# A minibinder for a DUF1330 domain-containing protein

Target, a DUF1330 domain-containing protein from Alphaproteobacteria: MSKGYVVALLKLTNKEHFVNDYATKVPAIIEEFGGRIVARTPNAHFREGKEFSLHVVVEFDDFEKGKEMMNSEKFKTIQEFRRANTDEDNSSFMLLEGGDTIS

Starting binder: HKEKKKKEEENREKFVELIKKLRKMAPKMSGEERKELEEEIDELLDAFLFMGAEEVVKMAEKLLKKFKKQ

The two are predicted to dock like this:
Amino acid sequence: MSKGYVVALLKLTNKEHFVNDYATKVPAIIEEFGGRIVARTPNAHFREGKEFSLHVVVEFDDFEKGKEMMNSEKFKTIQEFRRANTDEDNSSFMLLEGGDTIS
Amino acid sequence: HKEKKKKEEENREKFVELIKKLRKMAPKMSGEERKELEEEIDELLDAFLFMGAEEVVKMAEKLLKKFKKQ
């Protein structure tokens, strides 16, 4: 099985609502599907390119669990709070399959 | 340990409640005190994005106590 990675590079538009309605609540949902937050920080130690308010990396031992989370009603519902409180056009949010899949 | 993760979850919920309490105080304040409180709340939100929920709960409790002495 492949690992899974959620990568979120977010420009926050309402920090308080993001924290209260999303960031304090979503870790429990991630853990329910076997994920863990392995990085969450406003600070990049080294940066080239665009700046973001927050950088998040979530790791799943099983990529299929990451897909299950993405399709779950709990996760879909809470994502509306992420969307409402970030600049979607200048943010990125994605699920990646681990490993080198380019060949 | 499960107990540590459950305590972290409880602290995240407590932090949200403490921010609500601080926000309820702001309309009752003068312009300068209100500005100070709003800046401190913003700093708490930044701190949550850096550190564990237990630490930010302690910071928020201290802030609440500071402004209740008015």

All structures and binding outcomes here are computed, and none is measured.

## Helix 1 and the end of helix 2

Step 1. What does R12S/L49Q do to the predicted binding of the starting design, our first reference?

Result: It impairs predicted binding, and no reliable complex emerges. In the reference, binder Arg12 hydrogen-bonds to the backbone of target Thr24 and lies against Thr24 and Pro27, while binder Leu49 meets target Val19 and Leu54. Serine probably lacks the reach, and glutamine brings a polar group to a hydrophobic patch. Either could be responsible.

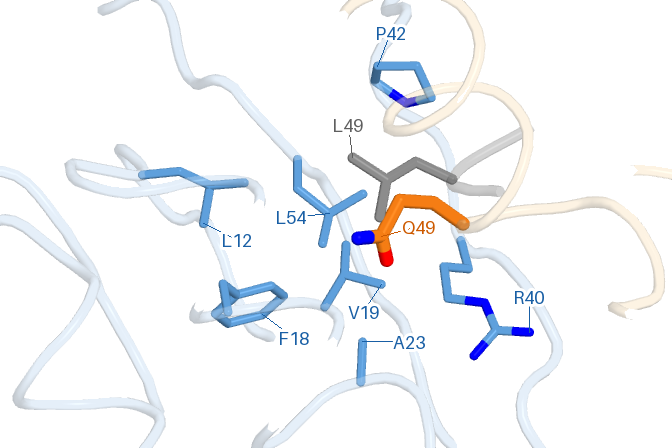
L49Q near target Phe18, Val19 and Leu54, with the old side chain gray, the new one orange and target residues blue. The close-ups each come from a single predicted structure, whose polar contacts are dashed; the text goes by what most predictions agree on, which may be fewer bonds.

Step 2. If the reference acquires F50S, which way does predicted binding move?

Result: Upward. Binder Phe50, at the end of helix 2, rests on target Pro42, and serine keeps that contact. The large ring thus seems unnecessary, and a small polar group may fit this edge more easily. F50S joins the reference.

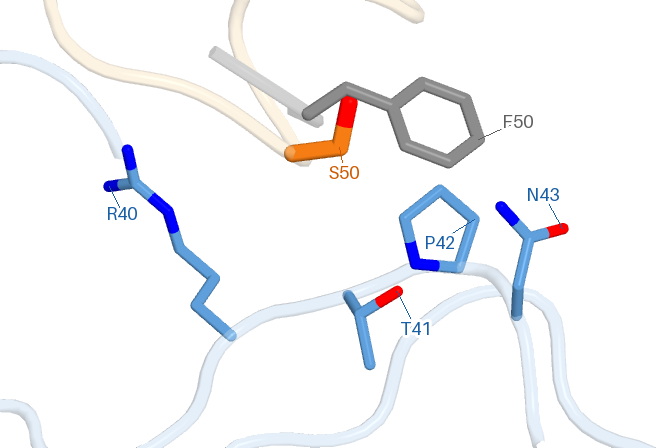
F50S beside target Arg40, Thr41, Pro42 and Asn43.

Step 3. Would L45Q/S50V help or hurt the modelled interaction?

Result: Hurt. Binder Gln45 keeps leucine's partners, target Lys15, Glu16 and Val19, and binder Val50 still meets target Pro42. Binder Arg23 gains packing against target Glu16, but binder Phe15 loses target Val19 and binder Leu49 loses target Pro42. A polar amide may suit Val19 less well than leucine does, though the replacements are not tested separately.

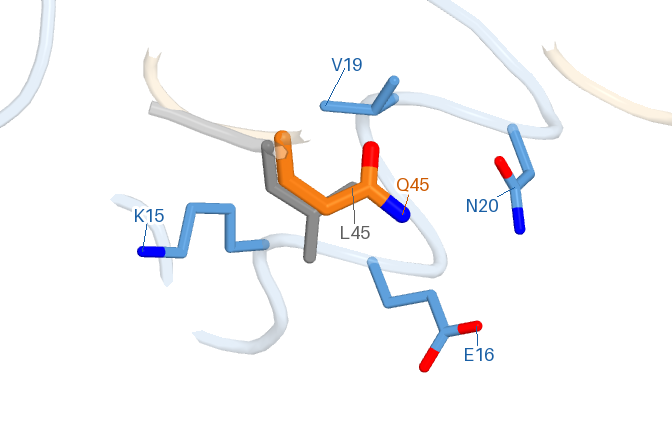
L45Q beside target Lys15, Glu16, Val19 and Asn20.

Step 4. Does K5R/R12V improve predicted binding, or is it a liability?

Result: It is a predicted liability. In helix 1, binder Arg5 meets target Glu31 as lysine does. Binder Val12 still touches target Thr24 but loses the hydrogen bond and target Pro27, as a short, nonpolar side chain might. Binder Phe15 and Val16 also lose their contacts, which a new backbone hydrogen bond from binder Leu49 to target Arg40 apparently cannot offset.

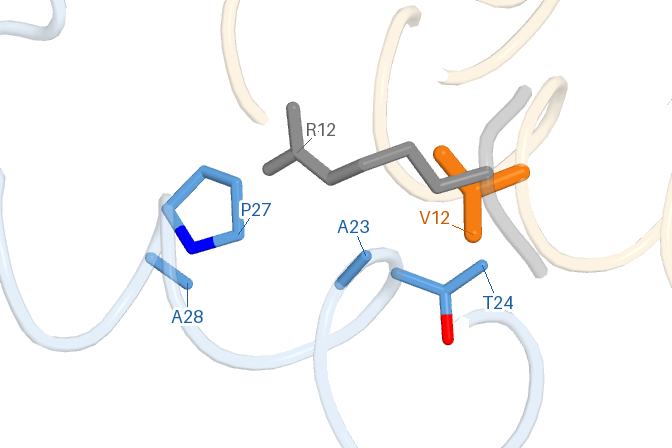
R12V near target Ala23, Thr24, Pro27 and Ala28.

## The loop after helix 2 and the helical contacts

Step 5. Does E8A/M51G raise predicted binding?

Result: It does, by a large margin. Binder position 8 has no lasting target contact with either residue. In the loop, binder Met51 only grazes target Arg40, whereas Gly51 forms a backbone hydrogen bond with it, and binder Ser50 eases off target Pro42. Glycine's flexibility plausibly permits this bond, although alanine could also contribute by stabilizing helix 1. Both replacements enter the reference.

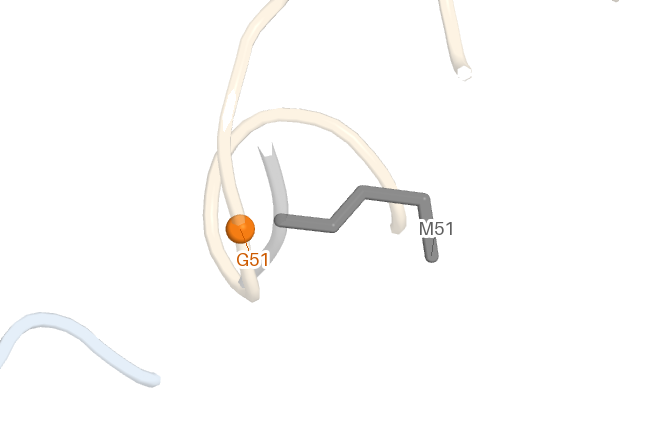
M51G, with no target residue near enough to be drawn.

Step 6. Is the V16A/L45K variant predicted to be a poorer binder than the reference?

Result: Yes, a far poorer one, with no dependable docking. In the reference, binder Val16 covers target Asn20 and Thr24, and binder Leu45 covers target Lys15, Glu16 and Val19. Alanine offers less surface, while lysine would put a positive charge near target Lys15 and nonpolar Val19. Both could weaken the packing.

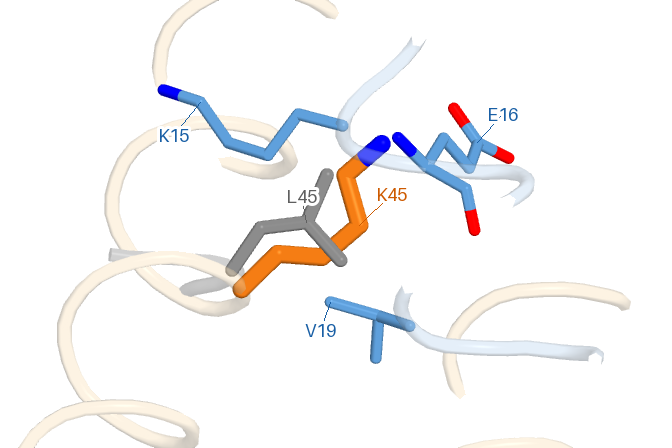
L45K overlaid on the reference pose, beside target Lys15, Glu16 and Val19.

Step 7. What does K5H/R12A/S50Y do to predicted binding?

Result: It impairs it severely in the model. Binder His5 adds a hydrogen bond to target Glu31, and binder Tyr50 lies against target Pro42 and Asn43, which serine only brushes. However, binder Ala12 loses the hydrogen bond to target Thr24 and the contact with Pro27, and binder Phe48 stops packing against target Arg40. The gains at the edges apparently cannot repay these losses.

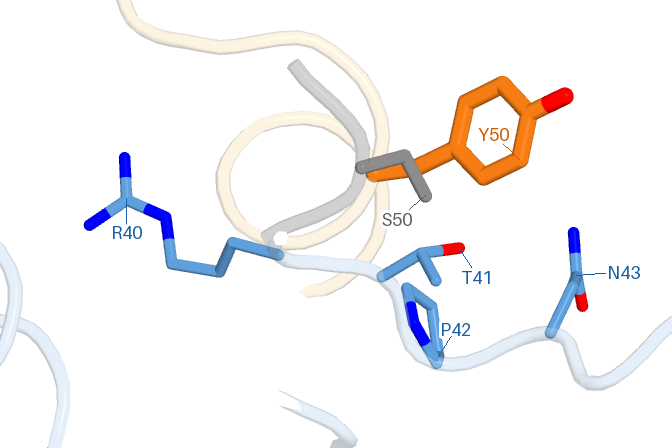
S50Y beside target Arg40, Thr41, Pro42 and Asn43.

Step 8. Suppose the reference takes on L45E/L49Y. Where does predicted binding go?

Result: Sharply downward, and the binder cannot be placed reliably. Reference Leu49 sits among target Lys15, Phe18, Val19, Pro42 and Leu54, a largely hydrophobic pocket where tyrosine's ring and hydroxyl may not fit. Glutamate at binder position 45 would bring a charge close to target Val19 and the like-charged Glu16.

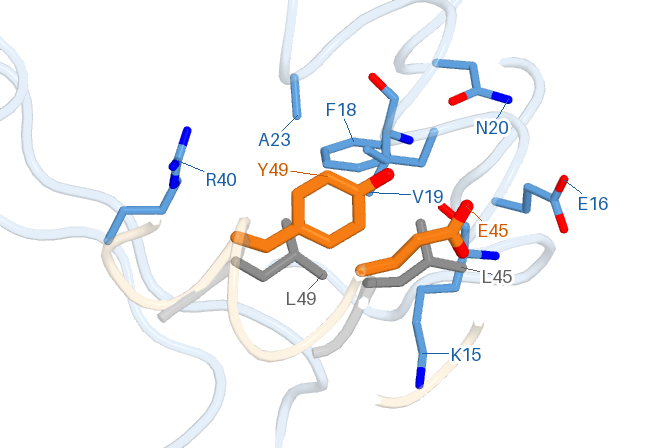
L49Y and L45E overlaid on the reference pose, near target Lys15, Glu16, Phe18 and Val19.

Step 9. Is R12Y/L45A/D46E expected to help or hurt the interaction?

Result: Hurt, and badly, with no trustworthy complex predicted. The binder gives up the arginine that bonds to target Thr24 and much of the side chain that covers target Val19. Glutamate keeps the charge of binder Asp46, but its extra length could alter the salt bridge with target Lys15. The individual costs cannot be separated.

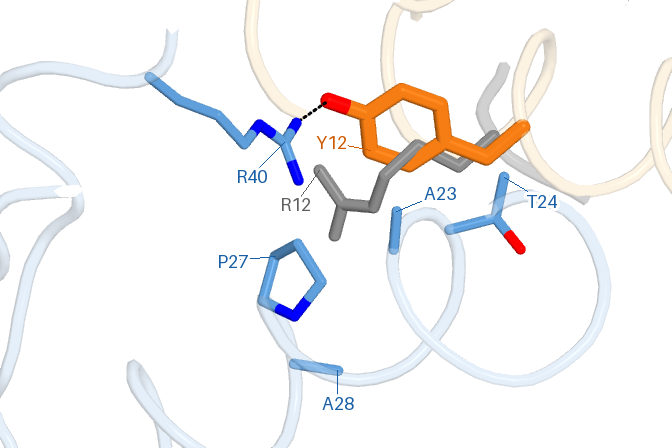
R12Y near target Thr24, Pro27 and Arg40.

Step 10. Does K5N/I41Y/L49W improve modelled binding, or is it a liability?

Result: It is a major liability in the model, which finds no convincing docking. In the reference, binder Lys5 lies against target Glu31, and binder Ile41 merely skims target Glu16. The likeliest suspect is tryptophan at binder position 49, which may overfill the pocket by target Val19 and Leu54, but the other replacements could contribute.

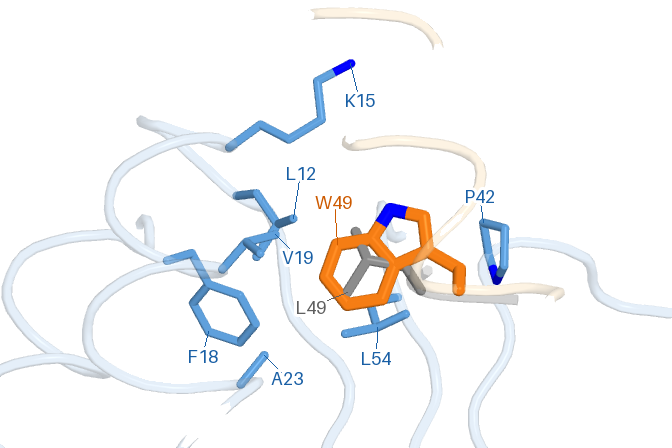
L49W among target Leu12, Phe18, Val19, Pro42 and Leu54.

## The rim of the interface and its surroundings

Step 11. Does K5Q/E17K/E61K raise predicted binding?

Result: It does. Binder Gln5 meets target Glu31 just as lysine does, and binder positions 17 and 61, in helices 1 and 3, have no steady contact before or after. The contacts therefore do not explain the gain. A more positive binder might suit this acidic target, but that is conjecture. All three replacements pass into the reference.

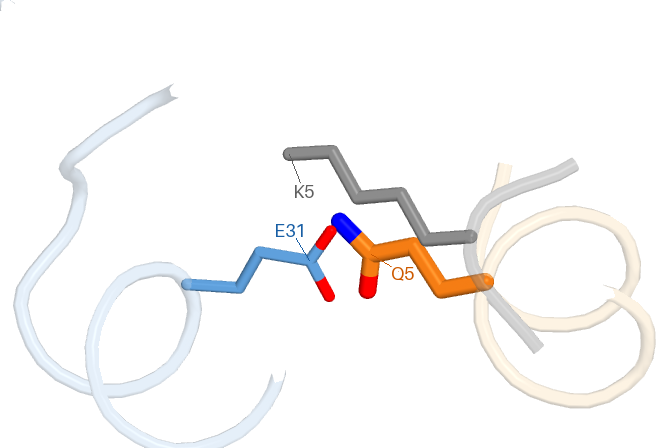
K5Q beside target Glu31.

Step 12. Is the R23P variant expected to bind more poorly than the reference?

Result: Yes, much more poorly, by prediction. Binder Arg23 forms a salt bridge with target Glu16, which proline hardly reaches. Binder Phe15, Val16 and Ile19 also lose their contacts with target Val19, Asn20 and Glu16, respectively. Proline lacks the backbone NH that a helix relies on, so the cost probably combines a lost charge pair with a distorted helix 1.

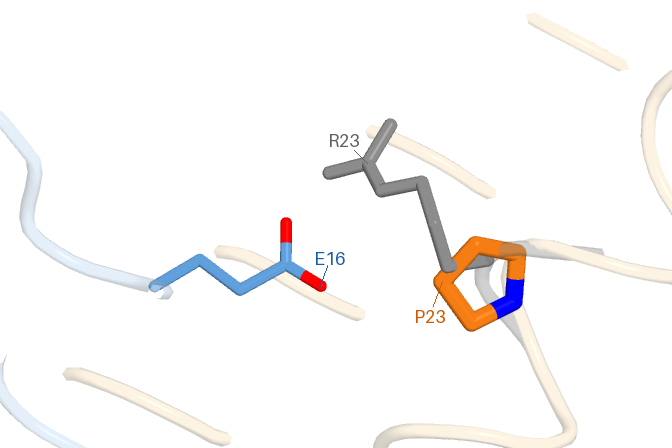
R23P near target Glu16.

Step 13. What effect does K24R/G52P have on predicted binding?

Result: It greatly impairs predicted binding. Neither binder position has a steady target contact, before or after. Yet binder Gly51 loses its hydrogen bond to target Arg40, binder Phe48 no longer packs against that residue, and binder Ile19 leaves target Glu16. A rigid proline beside Gly51 may reshape the loop, which seems likelier than harm from the conservative K24R.

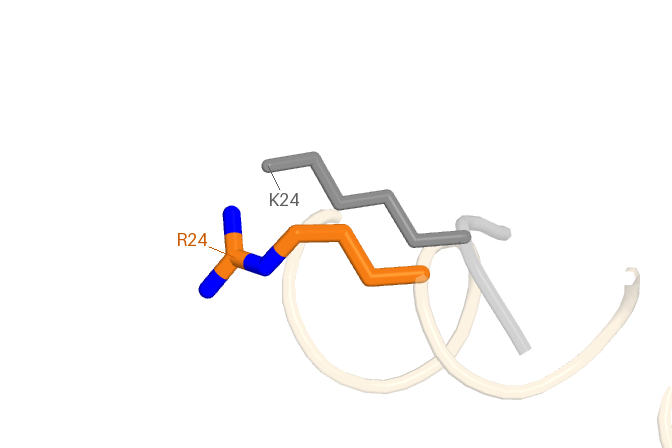
K24R, with no target residue within drawing range.

Step 14. With S30R/L37S/E40S added to the reference, which way would predicted binding move?

Result: Downward. Binder position 30 lies in a loop and positions 37 and 40 in helix 2, and none holds a lasting target contact in either design. The contacts offer no explanation. Serine favors helices less than leucine or glutamate does, so a less stable helix 2 is one possibility.

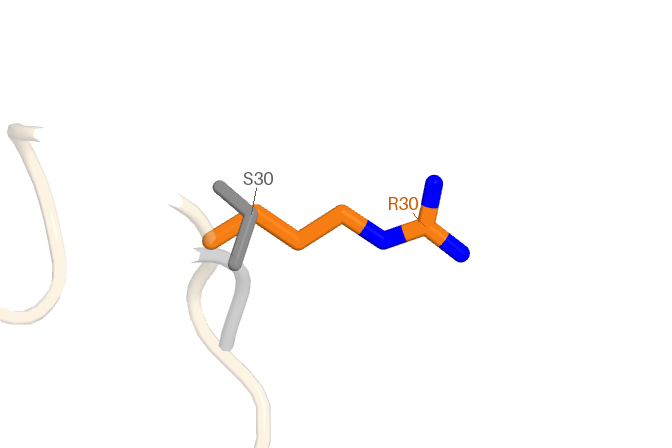
S30R, with no target residue close enough to appear.

## The central patch and the scaffold behind it

Step 15. Would V16H/F48W/S50H help or hurt the predicted interaction?

Result: Hurt, severely, leaving no reliable model of the complex. In the reference, binder Phe48 spans target Val19, Ala23, Thr24 and Arg40, and its backbone hydrogen-bonds to Arg40. Tryptophan may be too large here. The histidines also add bulk, at binder position 16 by target Asn20 and Thr24 and at position 50 by target Pro42, so crowding could arise at any of these sites.

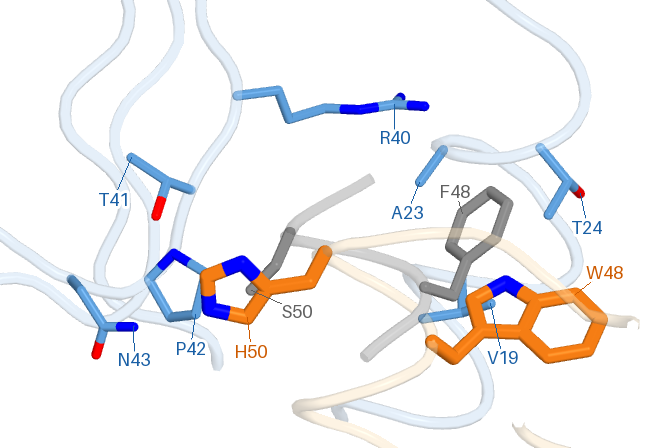
F48W and S50H near target Val19, Thr24, Arg40 and Pro42.

Step 16. Is M25Q/G52P/L64V a gain for predicted binding, or a liability?

Result: A large predicted liability. None of these binder positions contacts the target steadily, but binder Val16 loses target Asn20. As in step 13, binder Ile19 loses target Glu16 and binder Phe48 loses its packing against target Arg40. The shared G52P is the natural suspect, although it is never tested alone and the other replacements could disturb the binder's fold.

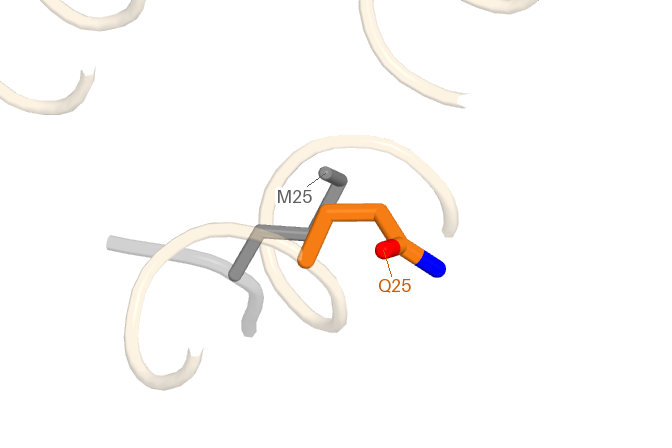
M25Q, with no target residue near enough to be shown.

Step 17. Does R12K/V16R/L49E raise predicted binding?

Result: It does not. Predicted binding drops steeply, and the binder's placement is uncertain. Reference Leu49 nestles against target Lys15, Val19, Pro42 and Leu54, with a backbone hydrogen bond to Arg40, and glutamate would probably be costly to bury there. Binder Lys12 may not reproduce arginine's bond to target Thr24, and binder Arg16 may crowd the space that valine fills.

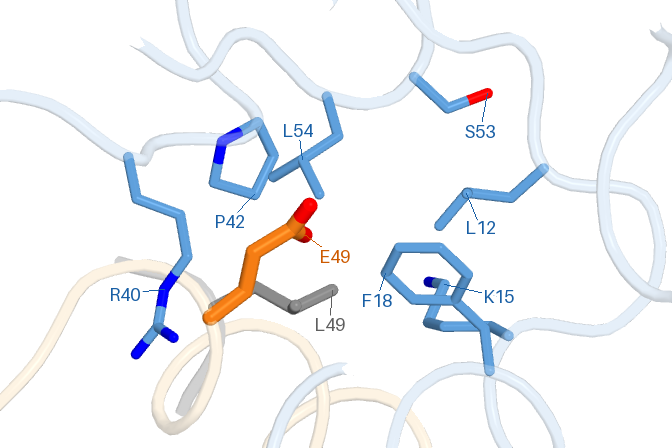
L49E overlaid on the reference pose, near target Lys15, Phe18, Pro42 and Leu54.

Step 18. Is V16A/R23M/L49F predicted to make a poorer binder than the reference?

Result: Yes, a much poorer one. Binder Ala16 keeps target Thr24 but loses Asn20, and binder Met23 touches target Glu16 without a salt bridge. Binder Phe49 newly reaches target Leu12 and Phe18 but gives up Lys15 and the backbone bond to Arg40. Binder Arg12 and Gly51 lose their hydrogen bonds too, and binder Ile19 leaves target Glu16. The added hydrophobic contact seems a poor trade for these polar links.

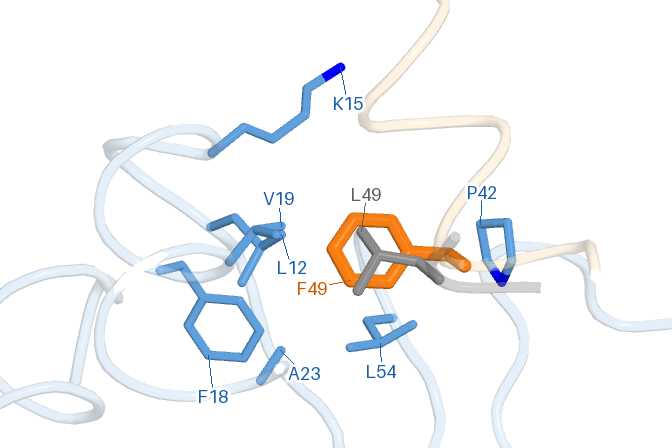
L49F among target Leu12, Phe18, Val19, Pro42 and Leu54.

Step 19. What does F15I/D42Y do to modelled binding?

Result: It impairs it heavily in the model. Binder Phe15 reaches target Val19 and binder Asp42 forms a salt bridge with target Lys15, whereas neither new residue keeps a steady contact. Isoleucine is probably too short, and tyrosine lacks the negative charge. Binder Ile19 also loses target Glu16, and binder Leu49 loses its backbone bond to target Arg40.

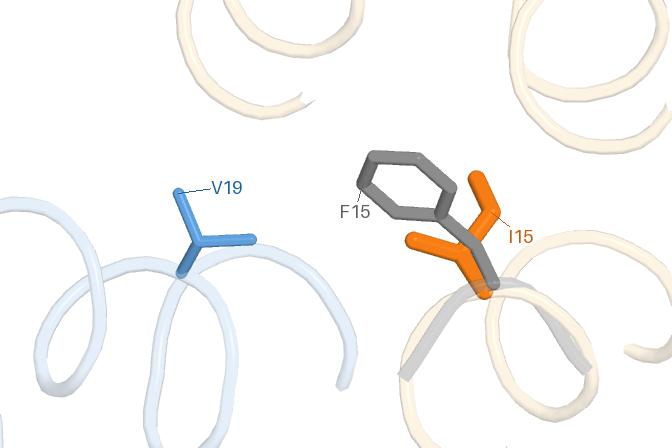
F15I near target Val19.

## What this target wants from a binder

The best design is the reference from step 11, carrying K5Q/E8A/E17K/F50S/M51G/E61K. It is predicted to bind far better than the start, with a confidently modelled interface.

Final binder: HKEKQKKAEENREKFVKLIKKLRKMAPKMSGEERKELEEEIDELLDAFLSGGAEEVVKMAKKLLKKFKKQ

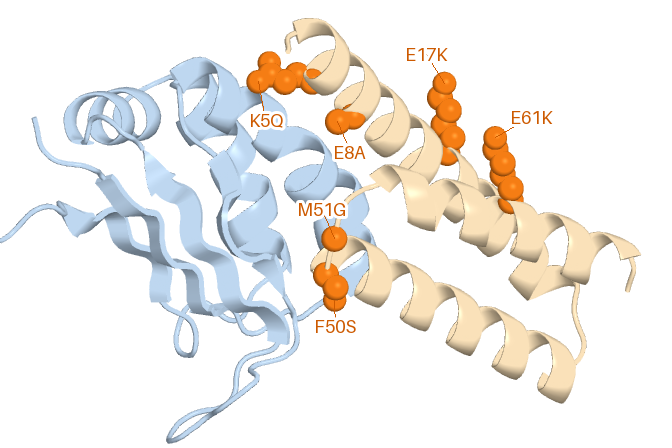
The final complex, with the target pale blue, the binder pale orange and side chains that differ from the start as orange spheres.

The predictions favor a hydrophobic center built around target Val19, using binder Phe15, Leu45, Phe48 and Leu49, with binder Val16 and Ile19 alongside. Variants that make Leu45 or Leu49 polar, or enlarge Phe48 or Leu49, all fare worse, although each also carries other replacements.

Around this center, the models favor binder Arg12 for the backbone of target Thr24, binder Arg23 for target Glu16, and binder Asp42 and Asp46 for target Lys15. They also favor a small Ser50 and a flexible Gly51, with the binder backbone at positions 48, 49 and 51 hydrogen-bonding to target Arg40. Binder position 5 needs no positive charge to meet target Glu31, as glutamine serves.

The predictions argue against proline at binder position 23 and probably 52, bulk at position 50, and giving up these salt bridges or hydrogen bonds for extra packing. Positions away from the target also call for care, since replacements there can lower predicted binding.